The binder covers a largely hydrophobic patch of shikimate kinase from Chloroflexota, where a helix lies beside the edge of a β-sheet and charged side chains line the rim.

Target sequence: MGEGTAGNIILTGFSYTGKTKVGQEVARRLGWSFVDIDEEIVHLCGKPIAEIFAQDGESRFRELEREVLERVCQEKEVVVSTGGGAIMNASNRELMMASGVIICLEAKPATIYQRLLKDAEASDDQEVRPLLAGPEPLRRIEWLKGFRQPYYALSDWTGHTDNLTFEEAA

The starting design is an 84-residue minibinder: MKRYFESFDKLLEKLENSGGEVDFSIDIFIILIASVVYVAMKVKSREELEKYLEDLKKEHKGKISEKQWELIRDFLEEAFEELR

Folding the sequences together gives this model.
Amino acid sequence: MGEGTAGNIILTGFSYTGKTKVGQEVARRLGWSFVDIDEEIVHLCGKPIAEIFAQDGESRFRELEREVLERVCQEKEVVVSTGGGAIMNASNRELMMASGVIICLEAKPATIYQRLLKDAEASDDQEVRPLLAGPEPLRRIEWLKGFRQPYYALSDWTGHTDNLTFEEAA
Amino acid sequence: MKRYFESFDKLLEKLENSGGEVDFSIDIFIILIASVVYVAMKVKSREELEKYLEDLKKEHKGKISEKQWELIRDFLEEAFEELR
Repeated sequence: MGEGTAGNIILTGFSYTGKTKVGQEVARRLGWSFVDIDEEIVHLCGKPIAEIFAQDGESRFRELEREVLERVCQEKEVVVSTGGGAIMNASNRELMMASGVIICLEAKPATIYQRLLKDAEASDDQEVRPLLAGPEPLRRIEWLKGFRQPYYALSDWTGHTDNLTFEEAA
Repeated sequence: MKRYFESFDKLLEKLENSGGEVDFSIDIFIILIASVVYVAMKVKSREELEKYLEDLKKEHKGKISEKQWELIRDFLEEAFEELR
């Protein structure tokens, strides 16, 4: 096998691009497992990500993220949803690239912002919650997504989800 | 598999550029991702590909337009040839 058989699918991309819904349904169709890295971290710590950040700090969250990713990437036939910032870390990128195919889900910042405004639970999303609390949330989304864009571009494939409904992308 | 996903971006452009006749739903998006991975990992022969395509069309009857199906089928056949 020239490129080898991909063991896993790794989804990356900003919040509200559809990683969870798309990932769950792809896993169902393949007969694979689905894992959300952020949910795994919550289960390990027994508390929401916002509390991990507030009590233990971002550095601790990133350590947990890497540890969970290391474990999950050793599995096969898993669809993995990663947080929007996971691909920023070089060690994470190496794990993801060795584990399988990286697929980035994309949406325009305006689309992400509109989905964020509709979500009653947006206060729990650590990626976007601080942006909503501050001034000019759309411009902050544009900046943060733009800052990450060179890393999202390292994905094997990009799928654009702007045409999905809010329920399909939440 | 990476090379195949570059061709996938071109398919998405074709589906988007098909005018209002092609309904680009979440089902189509999910079908494309899952099918590419399945063909890359599980399909070893043209006979297996043809069976997969027949099963896929039957499973999604009524949800995928004939035009959408032709684009999807052509893409998966092309991907199969590229992966050989």

All structures here are predicted, and every binding outcome is computed from them rather than measured.

Initially, the binder's second helix lays Phe29, Ile30, Ile33, Ala34 and Val37 across a surface that includes target Val22, Val26 and Leu30. Binder Phe5, Phe8 and Leu12 gather around target Trp157. Each round edits the parent sequence, meaning the best design so far, and edits carry forward only when computed binding goes up.

Round 1 tries p.Lys2Pro + p.Phe8Val + p.Asp27Asn, and computed binding goes down. Proline cannot make binder Lys2's salt bridge to target Asp156, and valine offers target Trp157 less surface than Phe8 does. Binder Asp27 has no steady contact. Either loss could matter, but the variant cannot be placed reliably.

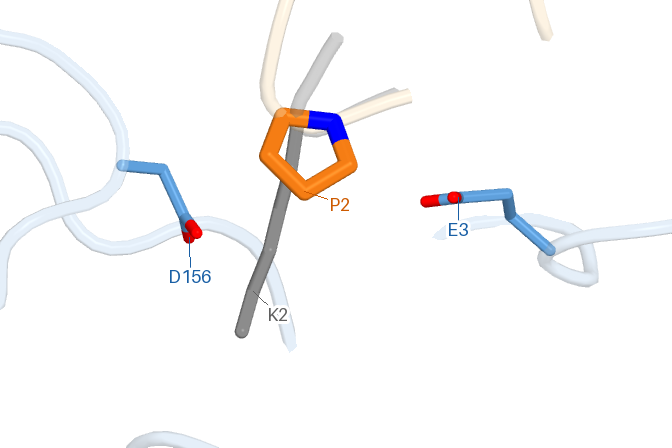
The p.Lys2Pro edit is overlaid on the parent pose near target Glu3 and Asp156, with the old side chain gray, the new one orange and target residues blue. Here and below, any dashes link polar atoms that lie close in one sampled model; the description keeps to bonds found in a majority of the models.

With p.Leu12Met + p.Ile26Arg + p.Ile33Arg in round 2, computed binding drops sharply. In the parent sequence, Leu12 touches target Trp157, Ile26 touches target Leu164, and Ile33 sits against target Val26 and Trp157. No dependable pose emerges, plausibly because two charged arginines now face hydrophobic surface.

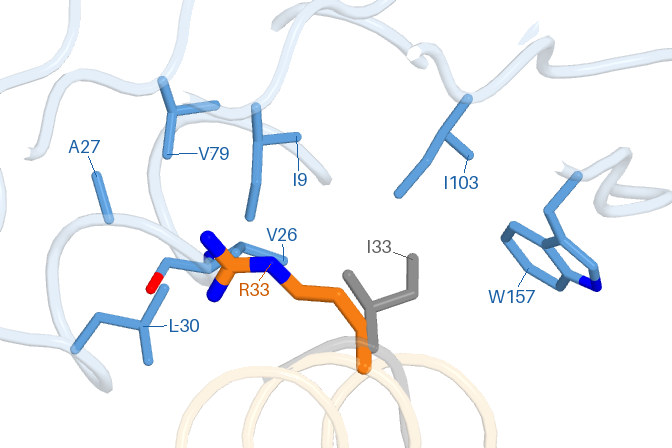
The p.Ile33Arg edit is overlaid on the parent pose among target Val26, Leu30, Ile103 and Trp157.

Round 3, p.Lys44Phe + p.Glu59Asp, sends computed binding far down. Binder Lys44, in a loop, only grazes the target, whereas Glu59 on the third helix forms a salt bridge with target Arg29. The shorter aspartate may not reach, though the pose is uncertain and the edits are not separated.

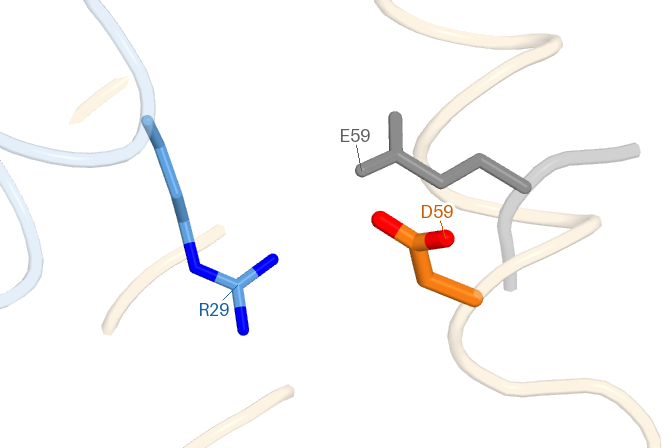
The p.Glu59Asp edit is shown with target Arg29.

In round 4, p.Ile30Gln + p.Ala34Leu lowers computed binding greatly. Binder Ile30 rests on target Val22, Glu25 and Val26, and binder Ala34 on target Arg29 and Leu30. Added polarity at one site and bulk at the other may spoil this helix-to-helix fit, but there is no trustworthy pose to check.

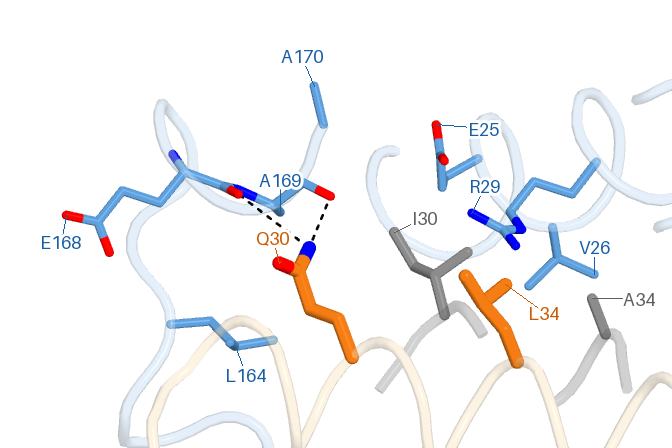
The edits p.Ile30Gln + p.Ala34Leu appear with target residues including Glu25, Val26 and Arg29.

Round 5 makes p.Val37Ala, and computed binding goes up. The binder's valine contacts target Ile9, Leu30 and Trp32, while alanine keeps only Leu30. Elsewhere, binder Phe29 trades target Leu105 for His160. A smaller side chain that favors helices may let the second helix settle more comfortably. The edit joins the parent sequence.

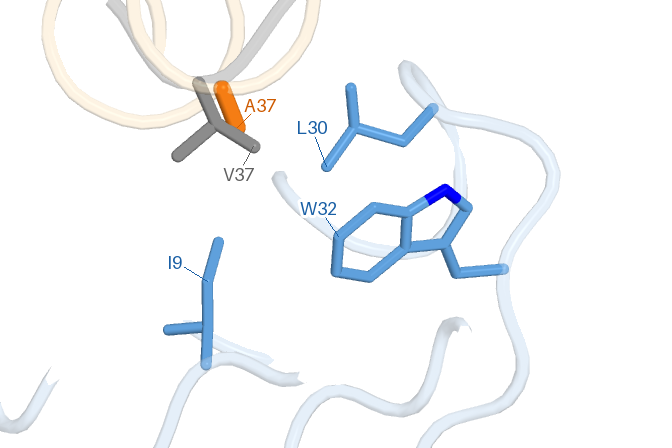
Target Ile9, Leu30 and Trp32 are drawn around p.Val37Ala.

After p.Ala40Gly + p.Lys42Arg in round 6, computed binding goes down. Binder position 42 keeps its salt bridge to target Glu77, and position 40 has no steady contact either way. These contacts explain little, although glycine may loosen the helix.

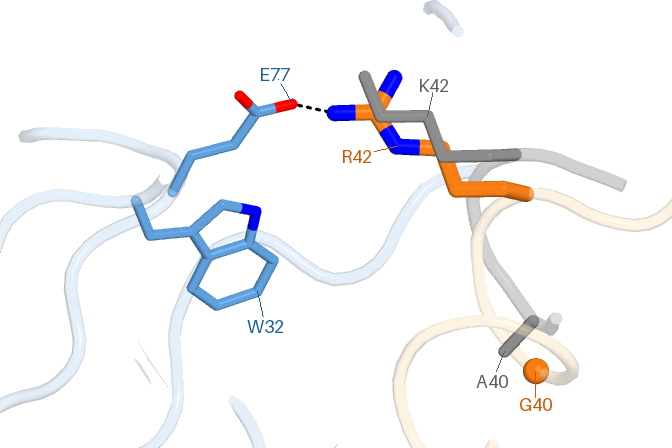
The edits p.Ala40Gly + p.Lys42Arg appear with target Trp32 and Glu77.

Round 7 combines p.Ala40Gly + p.Lys63Glu + p.Leu83Phe, and computed binding falls steeply. None of these positions steadily touches the target before or after. The pose nevertheless shifts, and binder Lys2 loses a hydrogen bond to the backbone of target Met97. The cause is presumably indirect.

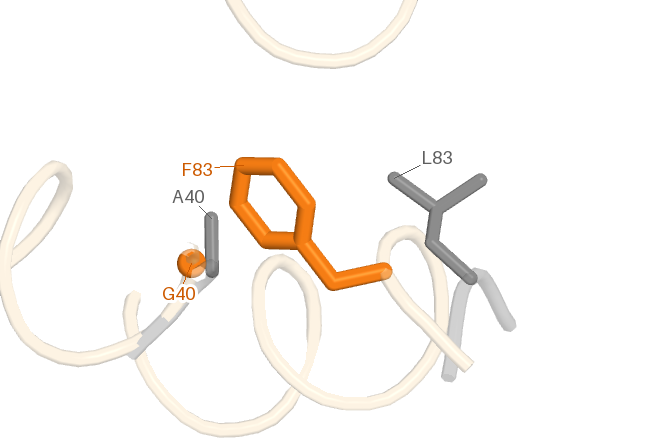
The edits p.Ala40Gly + p.Leu83Phe are shown, with no target residue near enough to draw.

Round 8 brings p.Glu6Lys + p.Ile26Phe + p.Leu83Phe, and computed binding rises. Binder Glu6 sits near the like charge of target Asp156. Lysine removes that repulsion, and in a shifted pose its backbone hydrogen-bonds to the backbones of target Asp156 and Thr158. Binder Phe26 keeps isoleucine's contacts with target Lys21 and Val22 but exchanges Leu164 and Glu168 for Glu25 and Phe166. Binder Phe83, on the fourth helix, newly reaches target Trp157. Any of these could help, and all three edits carry forward.

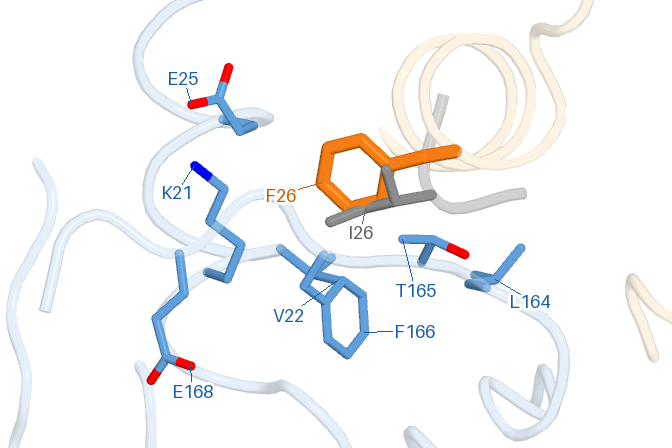
The p.Ile26Phe edit is shown with target residues including Lys21, Val22, Glu25 and Phe166.

For p.Phe8Asp + p.Ala40Leu + p.Glu59Phe, round 9 gives a large fall in computed binding. Binder position 8 gives up packing against target Trp157, Thr158 and Gly159 for a backbone hydrogen bond with His160. Binder position 40 moves from target Trp157 to Val101, and position 59 loses its salt bridge to target Arg29. The lost ring and lost charge pair are both plausible causes.

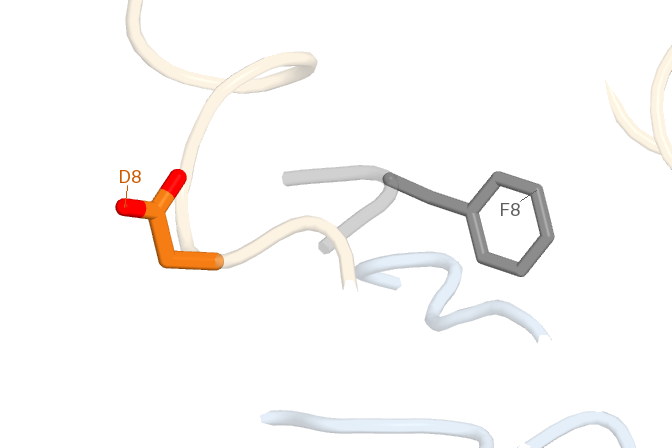
The p.Phe8Asp edit is shown with the old binder overlaid on the new pose and no target residue within drawing range.

Round 10 tests p.Ile33Tyr, which takes computed binding far down. Binder Ile33 nestles against target Val26 and Ile103 in the middle of the patch. The variant finds no reliable placement, suggesting that a long ring with a polar tip does not fit there.

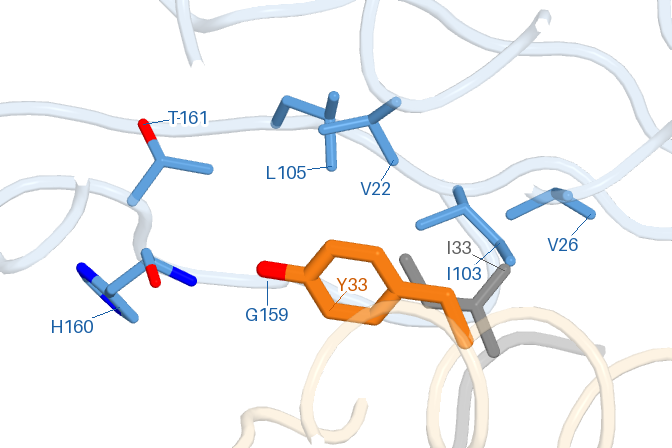
The p.Ile33Tyr edit appears among target residues including Val22, Val26, Ile103 and Leu105.

With p.Phe5Trp + p.Ile31Gln + p.Ala40Met in round 11, computed binding declines. Binder Trp5 lies against target Thr158, where phenylalanine only brushes the neighboring residues. Binder Gln31 replaces packing against target Arg29 with a hydrogen bond, and Met40 adds target Val101. However, binder Glu59 loses target Arg29 and binder Phe83 loses target Trp157, so the new contacts may displace more useful ones.

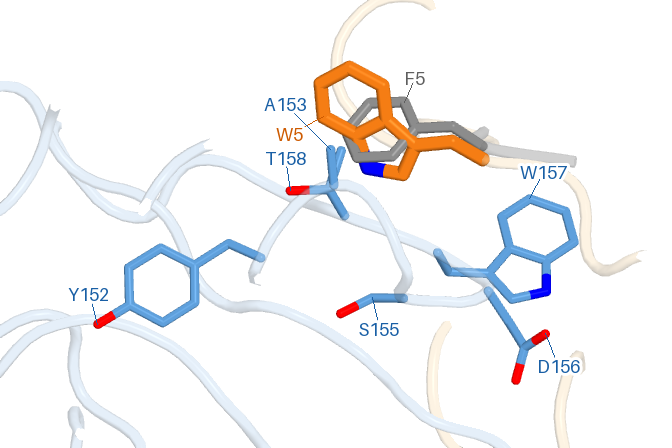
The p.Phe5Trp edit is shown with target residues including Asp156, Trp157 and Thr158.

Round 12 introduces p.Ala34Trp, and computed binding goes down sharply. Like alanine, tryptophan touches target Arg29 and Leu30, but that arginine loses both its packing with binder Ile31 and its salt bridge with binder Glu59. The bulky ring probably disrupts the arrangement around it.

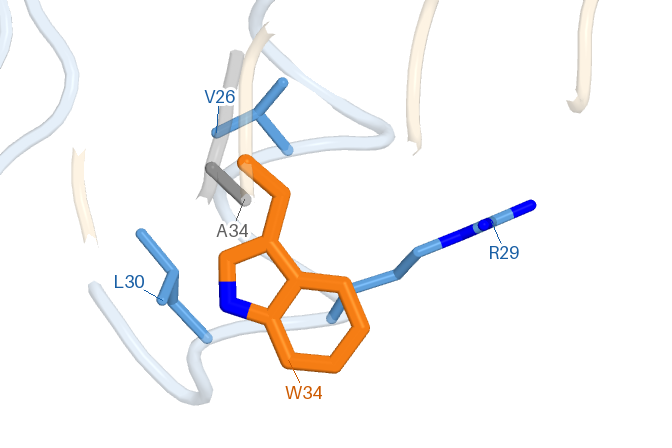
Target Val26, Arg29 and Leu30 are drawn beside p.Ala34Trp.

In round 13, p.Phe5Met + p.Ile33Pro + p.Leu56Phe cuts computed binding heavily. Binder Phe5 and Leu56 make only glancing contacts, while Ile33 is central. Proline lacks the backbone NH needed for helical hydrogen bonding, making it the likeliest culprit, but it is not tested alone and the pose is unresolved.

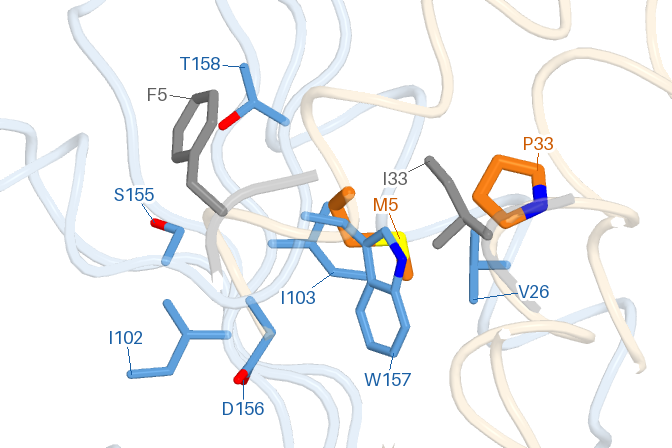
The edits p.Phe5Met + p.Ile33Pro are overlaid on the parent pose near target Val26, Ile103, Asp156 and Trp157.

Round 14 pairs p.Leu12Asp + p.Asp23Glu, and computed binding goes up. Leu12, on the binder's first helix, has no steady contact by now, whereas aspartate hydrogen-bonds to target Trp157, whose ring NH is a natural donor. Binder Glu23, in a loop, newly brushes target Asn163. The pose shifts, giving up backbone bonds to target Thr158 while binder Lys2 bonds to the backbones of target Ala153 and Ser155. The gain may reflect this whole rearrangement, and both edits are kept.

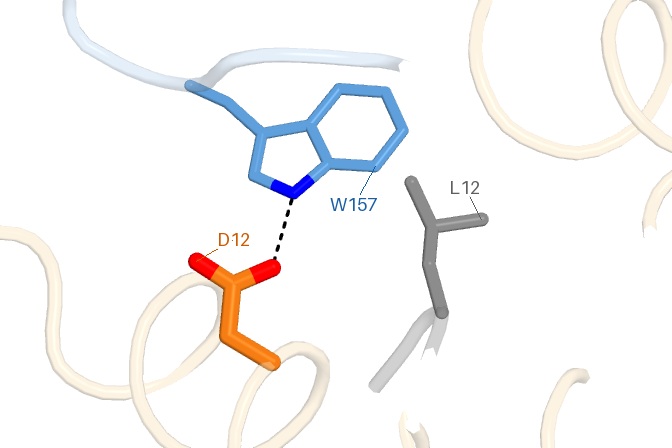
The p.Leu12Asp edit appears with target Trp157, the old binder overlaid on the new pose.

Round 15 applies p.Arg3Ile + p.Phe5Tyr + p.Phe83Ser, and computed binding plunges. Binder Arg3 forms a salt bridge with target Asp156 and hydrogen-bonds to the backbones of target Met97 and Gly100. Isoleucine can do neither, and in a shifted pose it lies against target Trp157 and Gly159. Binder position 5 moves from target Asp156 to Trp157, and position 83 loses contact. Losing the arginine anchor may matter most.

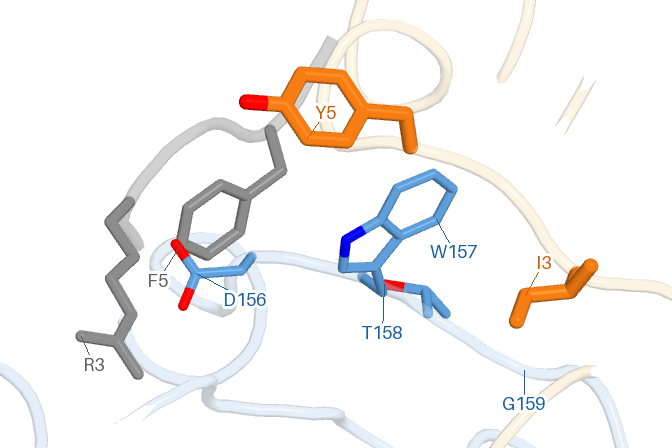
The edits p.Arg3Ile + p.Phe5Tyr appear with target Asp156 through Gly159, the old binder overlaid on the new pose.

Under p.Lys2Glu + p.Arg3Gly + p.Phe5Val in round 16, computed binding goes far down. All three binder positions lose their hold on the region around target Asp156. The pose moves, and binder Asp12 loses its bond to target Trp157. Replacing two positive charges with a negative one plausibly suits this acidic site poorly.

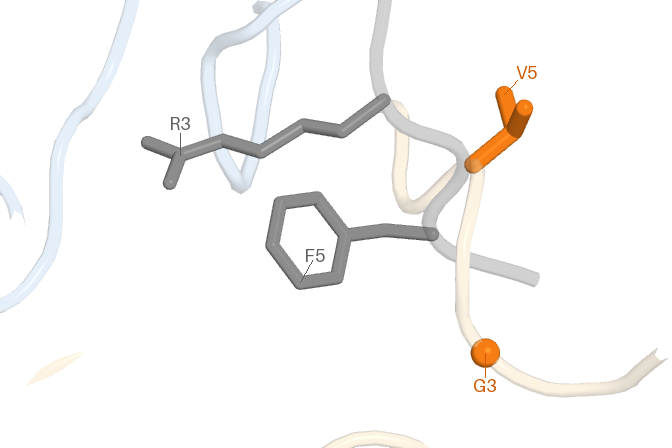
The edits p.Arg3Gly + p.Phe5Val are shown with the old binder overlaid on the new pose and no target residue close enough to draw.

Round 17 tries p.Met1Ser + p.Ile31Val + p.Met41Asn, and computed binding rises. Binder Met41 leans on target Gly7, Trp32 and Glu77, while asparagine keeps Trp32 and hydrogen-bonds to the Gly7 backbone, which may suit this loop-lined rim. Binder Val31 turns a glancing contact with target Arg29 into steady packing, and Ser1 gives up a faint touch on target Met97. The credit cannot be divided, and all three edits are kept.

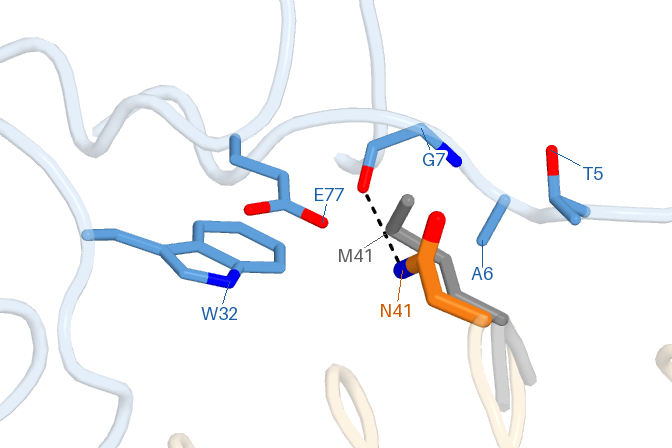
The p.Met41Asn edit is shown with target Thr5, Ala6, Gly7, Trp32 and Glu77.

The round 17 design is the best overall, with computed binding far above the start: SKRYFKSFDKLDEKLENSGGEVEFSFDIFIVLIASVAYVANKVKSREELEKYLEDLKKEHKGKISEKQWELIRDFLEEAFEEFR

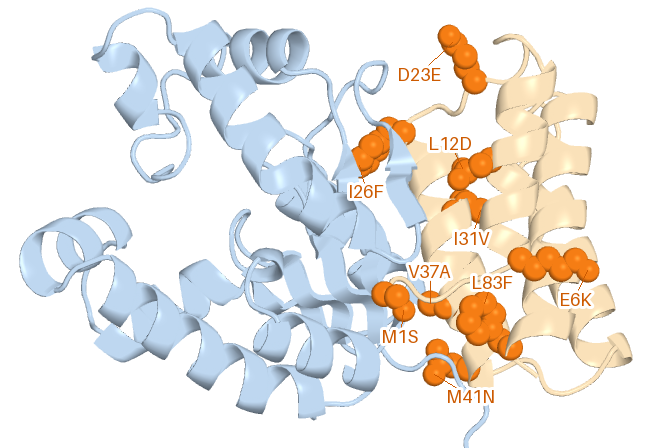
The final complex shows the target in pale blue and the binder in pale orange, with side chains that differ from the start as orange spheres.

Against this target, the predictions favor a closely fitted hydrophobic helix. On the binder, that means aromatic Phe26 and Phe29, aliphatic Ile30 and Ile33, and small alanines at 34 and 37. Single edits support the choices at 33, 34 and 37, while the rest are inferred from contacts and combined edits.

Around that core, the predictions favor binder Phe8 and Leu11 against target Trp157, with binder Asp12 hydrogen-bonding to it. They also favor matched polar groups at the rim: binder Lys2 and Arg3 near target Asp156, binder Asn41 at the backbone of target Gly7, binder Lys42 opposite target Glu77, and binder Glu59 opposite target Arg29. They disfavor tyrosine at binder position 33 and tryptophan at 34. Less directly, they argue against charge or proline at 33, glycine at 40, and edits that strip the N-terminal positive charges or break the salt bridge to target Arg29.